# A minibinder against RadC, side chain by side chain

Our target was RadC, a bacterial protein annotated as a DNA repair protein. The site was a largely helical patch where aliphatic side chains lay among polar and charged ones.

The target sequence: MAAVPAHERPRERLLARGAEALSERELLALVLRNGALGQSALDLAAELLADYGCLAALAAARPEELAVKRGIGDAKAAALVAAFQLGGRVRGGNDNAVLRSAEDVADVARGELAGLRRERLLVLVCDSANRLRRSVVVSEGSIDRSLVPVREILNAVLRHDGRAFALAHNHPSGDPSPSDVDRLATNDIAAAAKVVGLRFLDHIVIAGDRWDRVPN

The starting minibinder: SEEALDLFFDILASVLGRDDSEEVRRAYRETYRELRGSEEFRGLNSGEKFRRIYRAFRRRLAAQ

Here is the predicted structure of the unmutated complex.
């Protein structure tokens, strides 16, 4: 950091040009503050993104998992988790929606999935009272090939200390009808959730303002 | 059941960021072996057993 001109440093760039001008790597470097073990904060940020594959996956990491990464430790892990938690609370406000029905799931999911041109899978992580705690994007795929990865879904729920969850994905086509693949995947998820003691609530397909429930 | 324990391991190793290795599997088996001898543990439902195994396995791996 000391060898980088001041106007090129992430902090100075943010103050001069706004946060929108910074890459994910640069934003993460600001959260990490300093480098470690001969690596700059930018280097550490790049390694974290590479290890997790994307920012969403990194945001799902637990502090214990992050703290054992080379150069991270407890302080940097806490900073990362806190930053993602704060961002989540801003988007969700103080409303801990309770998911009592398929319609409740659809209402939450519509805000995140409506209008997307590509298929995405969302896991809505809930506590034991079905109160929404976090929305996690688990996968992206082509239209009509939404194979729901059992392990990634359960990992998302467990990583955020969930006790219940719902699934939602979108059909950019505008047709909310579940495919046979959706039905089979939903059956697999429900069975796996039962084994590990997680409550599976529903799987919802979003298509603009329309939605449908995947039967299981 | 044996299938449930295999599923538990796959999930736990993934969540804890560990590769499927003989060392990690041995730690898992030792964790389960220690827990299953407890009458308290045997009385738990599957979900409670999973969470108890998760906590103990995490602690064992952290101690290594």
């Amino acid at each position: 950091m000391a060898a980088v001109p001041a106007h090129e440093r992430p902090r100075e760039r943010l103050l001069a040009r706004g946060a929108e001008a910074l890459s994910e790597r640069e934003l993460l470097a600001l959260v990490l503050r300093n480098g470690a073990l001969g690596q700059s904060a930018l280097d550490l940020a790049a390694e974290l993104l590479a290890d997790y594959g994307c920012l969403a996956a990194l945001a799902a990491a637990r502090p214990e998992e992050l703290a054992v990464k080379r150069g991270i430790g407890d302080a940097k892990a806490a900073a990362l988790v806190a930053a993602f938690q704060l961002g989540g609370r801003v988007r969700g406000g103080n409303d801990n929606a309770v998911l009592r029905s398929a319609e409740d799931v659809a209402d939450v999911a519509r805000g995140e999935l409506a209008g997307l041109r590509r298929e995405r899978l969302l896991v809505l992580v809930c506590d034991s009272a079905n109160r929404l705690r976090r929305s996690v994007v688990v996968s992206e795929g082509s239209i009509d090939r939404s194979l729901v990865p059992v392990r990634e879904i359960l990992n998302a729920v467990l990583r955020h200390d969930g006790r219940a969850f719902a699934l939602a994905h979108n059909h950019p086509s505008g047709d909310p009808s579940p495919s046979d693949v959706d039905r089979l995947a939903t059956n697999d998820i429900a069975a796996a959730a039962k084994v590990v003691g997680l409550r599976f609530l529903d799987h919802i397909v979003i298509a603009g303002d329309r939605w449908d429930r995947v039967p299981n | 059941s044996e299938e449930a324990l295999d599923l538990f391991f796959d999930i736990l190793a993934s969540v804890l960021g560990r590769d499927d290795s003989e060392e990690v599997r041995r730690a898992y088996r030792e964790t389960y072996r220690e827990l299953r001898g407890s009458e308290e543990f045997r009385g738990l439902n599957s979900g409670e057993k999973f969470r108890r195994i998760y906590r103990a396995f995490r602690r064992r791996l952290a101690a290594q």

Every structure and binding outcome here was computed, and none was tested by experiment. Mutations always belonged to the 64-residue binder, and residues numbered above 150 to the target. Each step began from the incumbent, the best design up to then.

## The faces of helices 1 and 4

The first step was Ala4Leu + Leu7Phe in helix 1 + Tyr54Trp in helix 4. The start had no reliable placement, so the old contacts were unknown. Binding with these mutations was predicted to improve, and we had a new incumbent. Phe7 lay against the target's Leu154, Val195 and Val196, Trp54 covered Leu158, and Leu4 grazed Val195. Larger nonpolar side chains plausibly suited this greasy surface, though none could take sole credit.

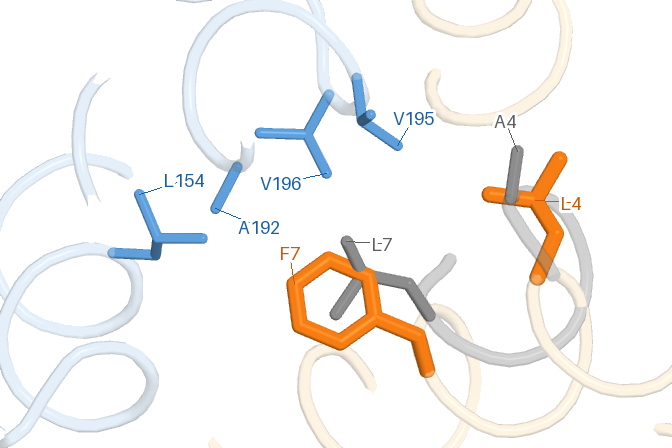
Leu7Phe and Ala4Leu by target Leu154, Ala192, Val195 and Val196, with old side chains gray, new ones orange and the target blue. In every panel, a dashed line is a polar contact in that particular model; only those that persist from model to model count as bonds in the text.

Next came Ile11Tyr + Trp54Tyr. Ile11 had rested on Arg151 and Leu154, and Trp54 on Leu158. If both were made, predicted binding was far poorer, and the model could no longer place the binder. Tyrosine may have been too bulky at 11, or covered too little at 54.

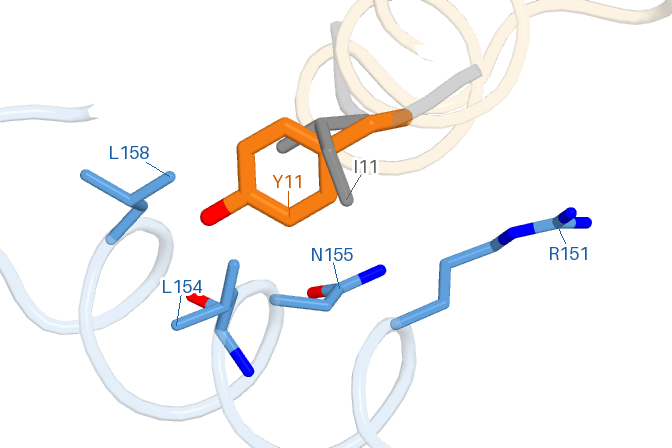
Ile11Tyr, overlaid, with target Arg151, Leu154, Asn155 and Leu158.

Phe7Trp + Phe50Met changed two rings, one on Leu154, Val195 and Val196, the other, in helix 4, on Leu158 and Val196. Under this variant, the modelled interaction was strongly disfavoured, with no dependable pose. Perhaps tryptophan crowded the valines, or flexible methionine could not stand in for a flat ring.

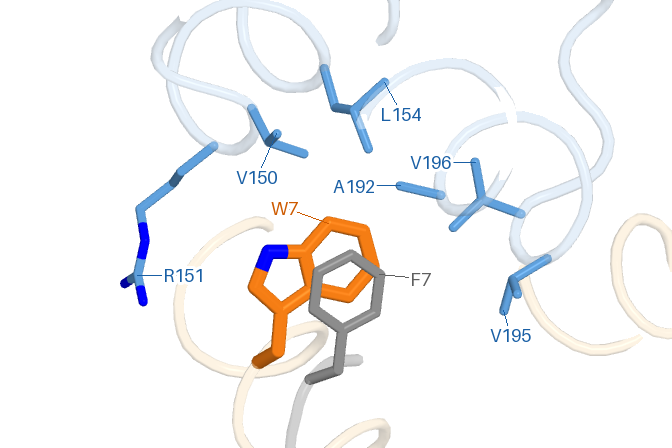
Phe7Trp with target Val150, Arg151, Leu154, Ala192, Val195 and Val196.

We then had Leu16Glu + Gly47Leu. Leu16 had no lasting target contact, while Gly47 made a backbone-to-backbone hydrogen bond with Val195. What the pair produced was much weaker predicted binding and an uncertain placement. Such a close approach probably left no room for leucine, although the new charge at 16 could also have disturbed the fold.

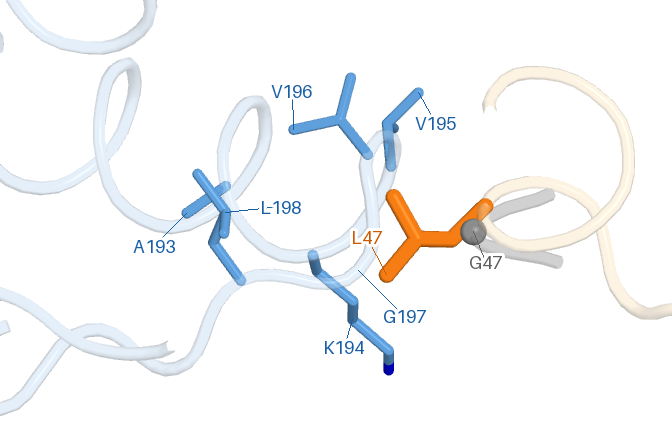
Gly47Leu, overlaid, with target Ala193 through Leu198.

## Along helix 1 and the loop beyond

Val15Thr altered a side chain that lay against Asn155 and Leu158. Computed binding strength seemed higher than for the incumbent, and the mutation was kept. Thr15 still touched Leu158, but also hydrogen-bonded to Asn155 and met Arg159, with a backbone hydrogen bond there too. Threonine offered valine's shape with a hydroxyl, which apparently suited this half-polar spot. Elsewhere, Ser14 reached Arg151 and Arg51 bonded to the backbone of Gly197, while Trp54 slipped off Leu158.

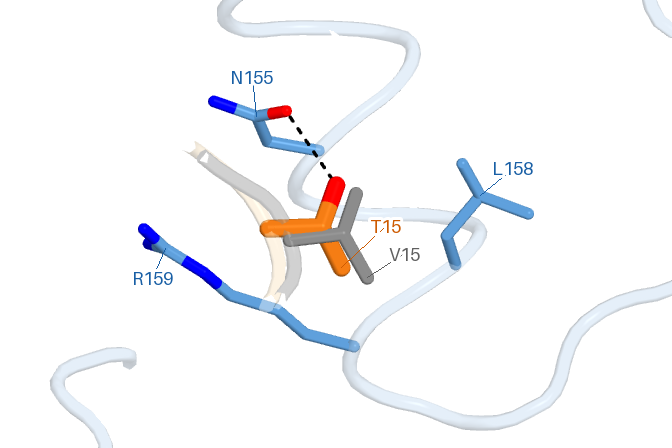
Val15Thr, overlaid, with target Asn155, Leu158 and Arg159.

The following step was Phe7Leu + Asp10Arg + Ser14Gly. Phe7 had covered both valines, Asp10 had formed a salt bridge with Arg151, and Ser14 had touched Arg151 and hydrogen-bonded to Asn155 and Arg159. Given all three, the variant was expected to fall far short of the incumbent, and no pose was trustworthy. A lost ring, charge repulsion and a lost hydroxyl were all plausible culprits.

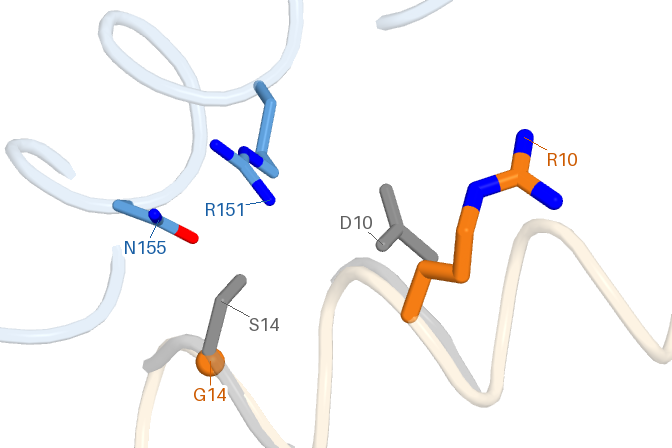
Ser14Gly and Asp10Arg, overlaid, with target Arg151 and Asn155.

In Leu4Tyr + Ile11Gln, the old leucine had only brushed Val195, and the isoleucine had sat on Arg151 and Leu154. Binding with the pair was predicted to worsen sharply, leaving the docking unresolved. A polar amide probably made a poor partner for Leu154, but neither substitution at 11 had been tried alone.

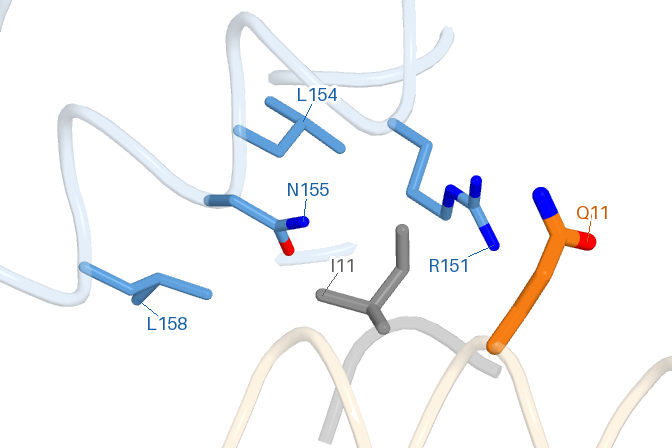
Ile11Gln, overlaid, with target Arg151, Leu154, Asn155 and Leu158.

Asp19Glu + Ala27Ile involved a loop and helix 2, where neither residue steadily touched the target. With both made, predicted binding was better, and both were carried forward. Glu19 just reached Arg151, while Ile27 stayed out of contact. Thr15 gained packing and a backbone hydrogen bond with Asn155, and Arg58 formed a salt bridge with Asp161. The benefit may have come indirectly, from how the binder settled.

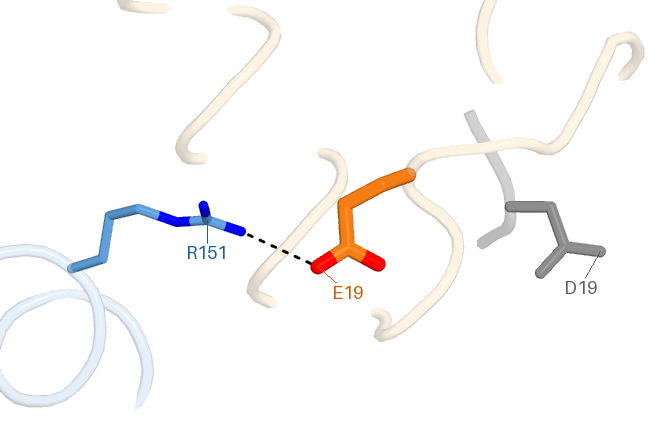
Asp19Glu with target Arg151.

Then came Asp10Glu + Arg36Met + Arg60Ala. Only Asp10 had a steady partner, through its salt bridge to Arg151. Under this variant, the computed interaction was heavily disfavoured. Glu10 hardly met Arg151, and the other two remained out of contact. Phe8 gained Val195, but Phe7 lost Val196 and Thr15 lost its recent gains at Asn155. The acid's length may have mattered as well as its charge, though the arginine replacements could have contributed.

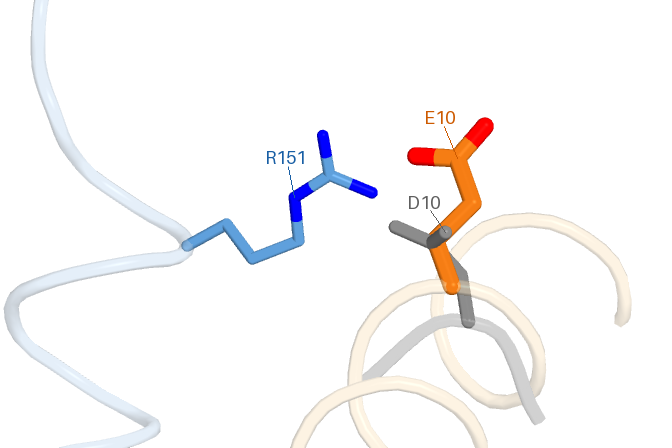
Asp10Glu with target Arg151.

## The nonpolar patch and the supporting helices

Phe7Ile, on its own, replaced the ring lying over Val195 and Val196. What it produced was far weaker predicted binding, with no credible placement. Being nonpolar was evidently not enough here, and a shorter, branched side chain probably could not span both valines.

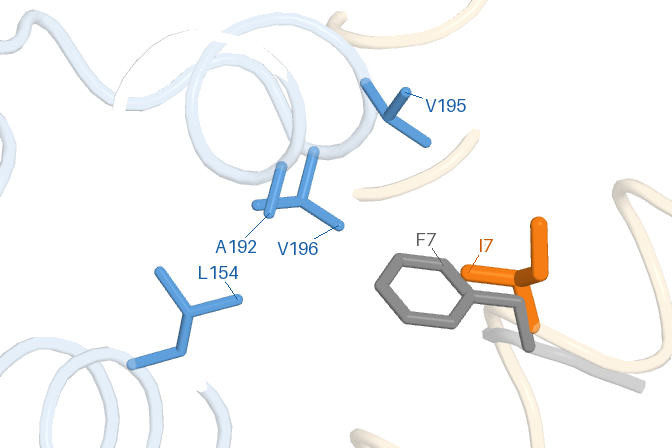
Phe7Ile with target Leu154, Ala192, Val195 and Val196.

Phe50Gln + Arg58Lys changed the ring on Leu158 and Val196 and the salt bridge partner of Asp161. Modelled binding strength seemed much lower than for the incumbent, and the pose became unreliable. Since lysine kept the charge, the lost hydrophobic cover was the likelier cause, though that was not isolated.

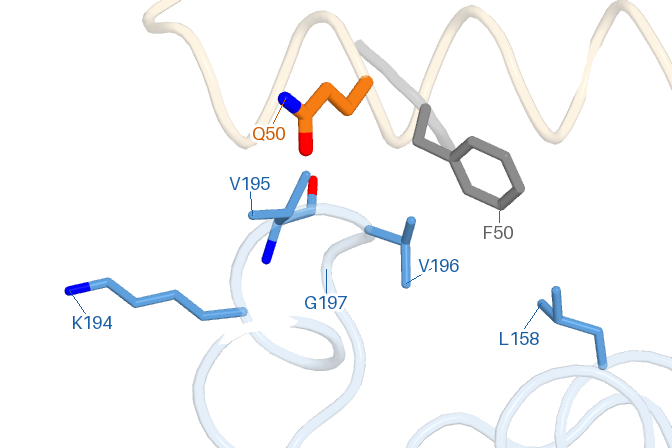
Phe50Gln, overlaid, with target Leu158 and Lys194 through Gly197.

Leu12Ile + Glu39Pro fell in helices 1 and 3, at positions without persistent target contacts. Given these mutations, the variant was expected to surpass the incumbent, and it took its place. Neither new residue engaged the target, although Ser46 now leaned on Val195. The contacts did little to explain the gain.

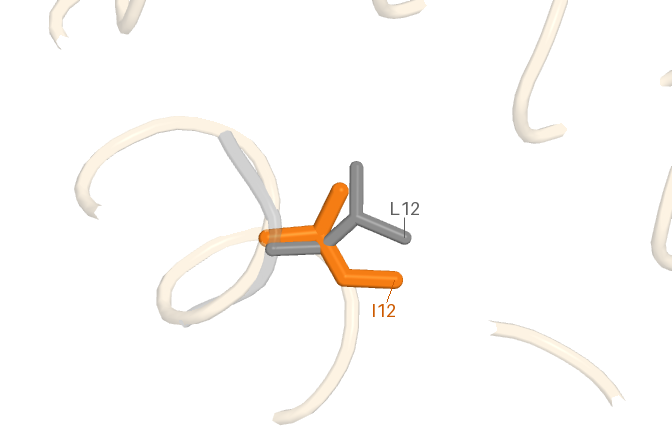
Leu12Ile, with no target residue near enough to draw.

## Helix 1 and its neighbours at the interface

Phe7Leu + Thr15Val restored two starting residues. Phe7 had covered the valines, and Thr15 had engaged Asn155, Leu158 and Arg159. Binding with the pair was predicted to worsen greatly. Leu7 only skimmed Val195, and Val15 touched Asn155 and Leu158 without any hydrogen bonds. Phe8 also lost Val196, and Ser46 lost its packing on Val195. Both the nonpolar and polar anchors appeared to have loosened.

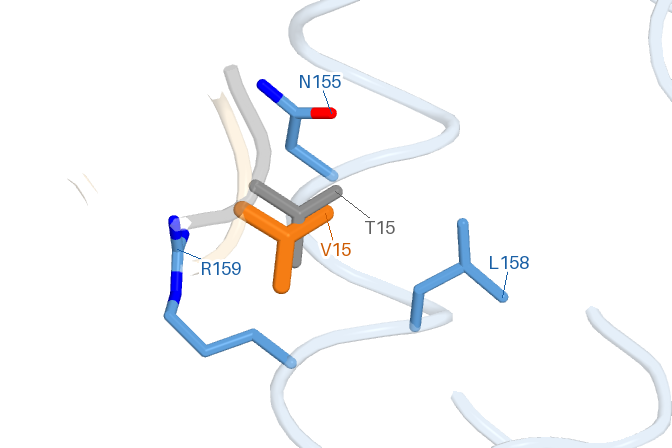
Thr15Val with target Asn155, Leu158 and Arg159.

Phe7Leu then came alone, again removing the ring from Val195 and Val196. With this mutation, predicted binding was plainly poorer. Leu7 made only glancing contact with Arg151 and Val195, suggesting that it lacked the ring's breadth. The drop was smaller than in the previous step, which argued that Thr15 mattered in its own right.

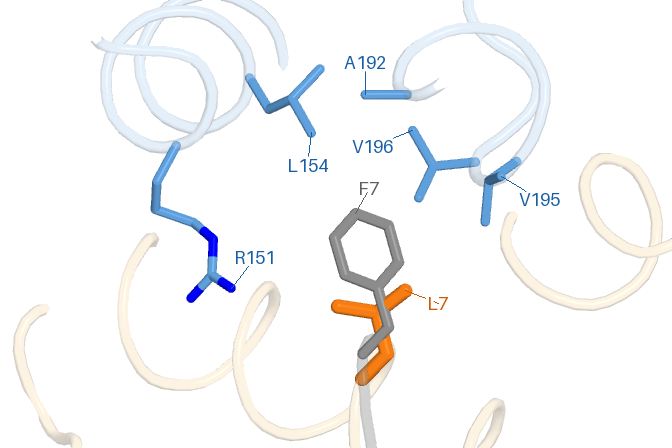
Phe7Leu with target Arg151, Leu154, Ala192, Val195 and Val196.

Thr15Val + Phe50Trp + Arg51Glu altered the hydrogen bonds to Asn155 and Arg159, the ring on Leu158 and Val196, and an arginine resting against the like-charged Arg163. Under this variant, the modelled interaction was strongly disfavoured, and the binder found no convincing position. Any benefit from the charge reversal may have been masked by the missing hydroxyl or the larger ring.

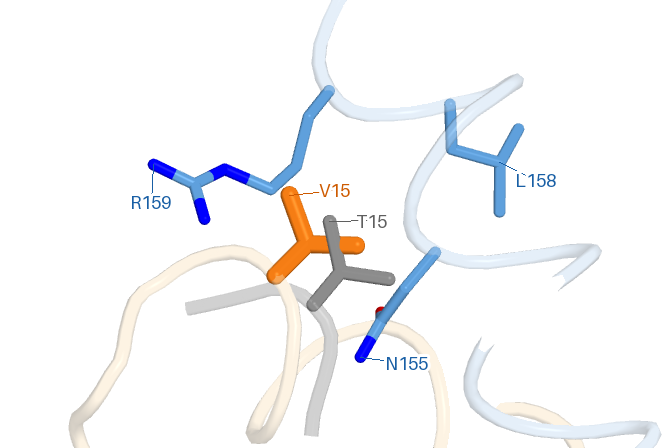
Thr15Val with target Asn155, Leu158 and Arg159.

Leu4Glu changed a residue that had only brushed Val195. What it produced was much weaker predicted binding. Glu4 brushed the same valine, so contacts alone gave no explanation. A charge may have been unwelcome beside the nonpolar patch, or leucine may have supported the binder's fold.

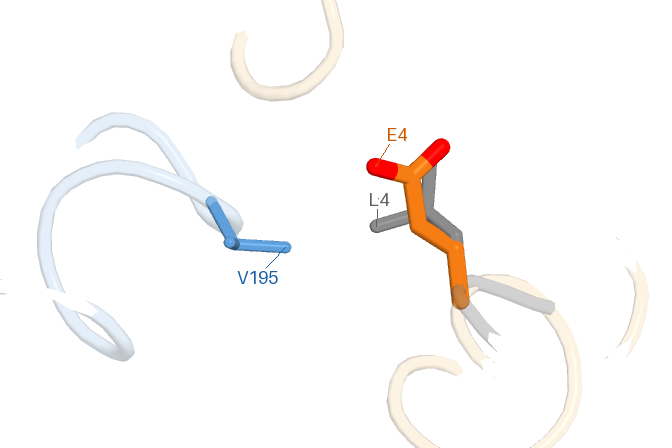
Leu4Glu, overlaid, with target Val195.

## What the target asked for

The best design carried Ala4Leu + Leu7Phe + Leu12Ile + Val15Thr + Asp19Glu + Ala27Ile + Glu39Pro + Tyr54Trp. It had a confidently modelled interface and was predicted to bind far better than the start.

Its sequence: SEELLDFFFDIIASTLGREDSEEVRRIYRETYRELRGSPEFRGLNSGEKFRRIWRAFRRRLAAQ

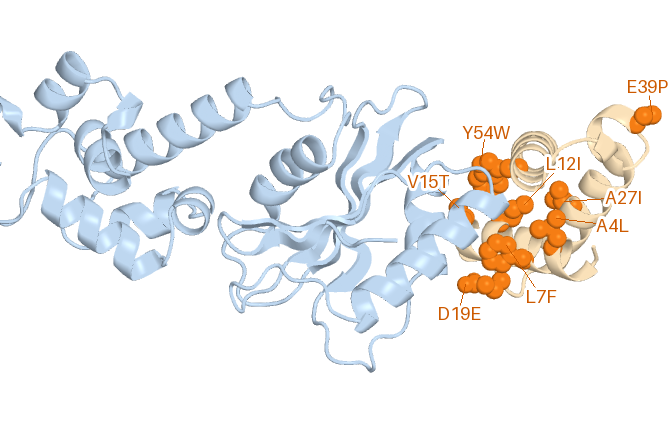
The final complex, with the target pale blue, the binder pale orange and side chains that differ from the start as orange spheres.

The predictions favoured broad nonpolar cover from helices 1 and 4: Phe7 and Phe8 at the target's valines, Ile11 on Leu154, Phe50 across Leu158 and Val196, and Trp54, back on Leu158 in the final model. Ser46 and Gly47 let the binder approach closely enough to hydrogen-bond with the backbone of Val195.

Around that core, the models favoured small hydroxyl side chains at 14 and 15 for Asn155, with Arg58 opposite Asp161. Aspartate at 10 also seemed preferable, although its salt bridge was not among the final contacts.

The clearest things to avoid, judging by single mutations, were leucine or isoleucine at 7, valine in place of Thr15, and glutamate at 4. On the weaker evidence of combined mutations, the predictions also discouraged polar residues at 11 and 50, oversized rings at 7 and 50, a positive charge at 10, and bulk at 47.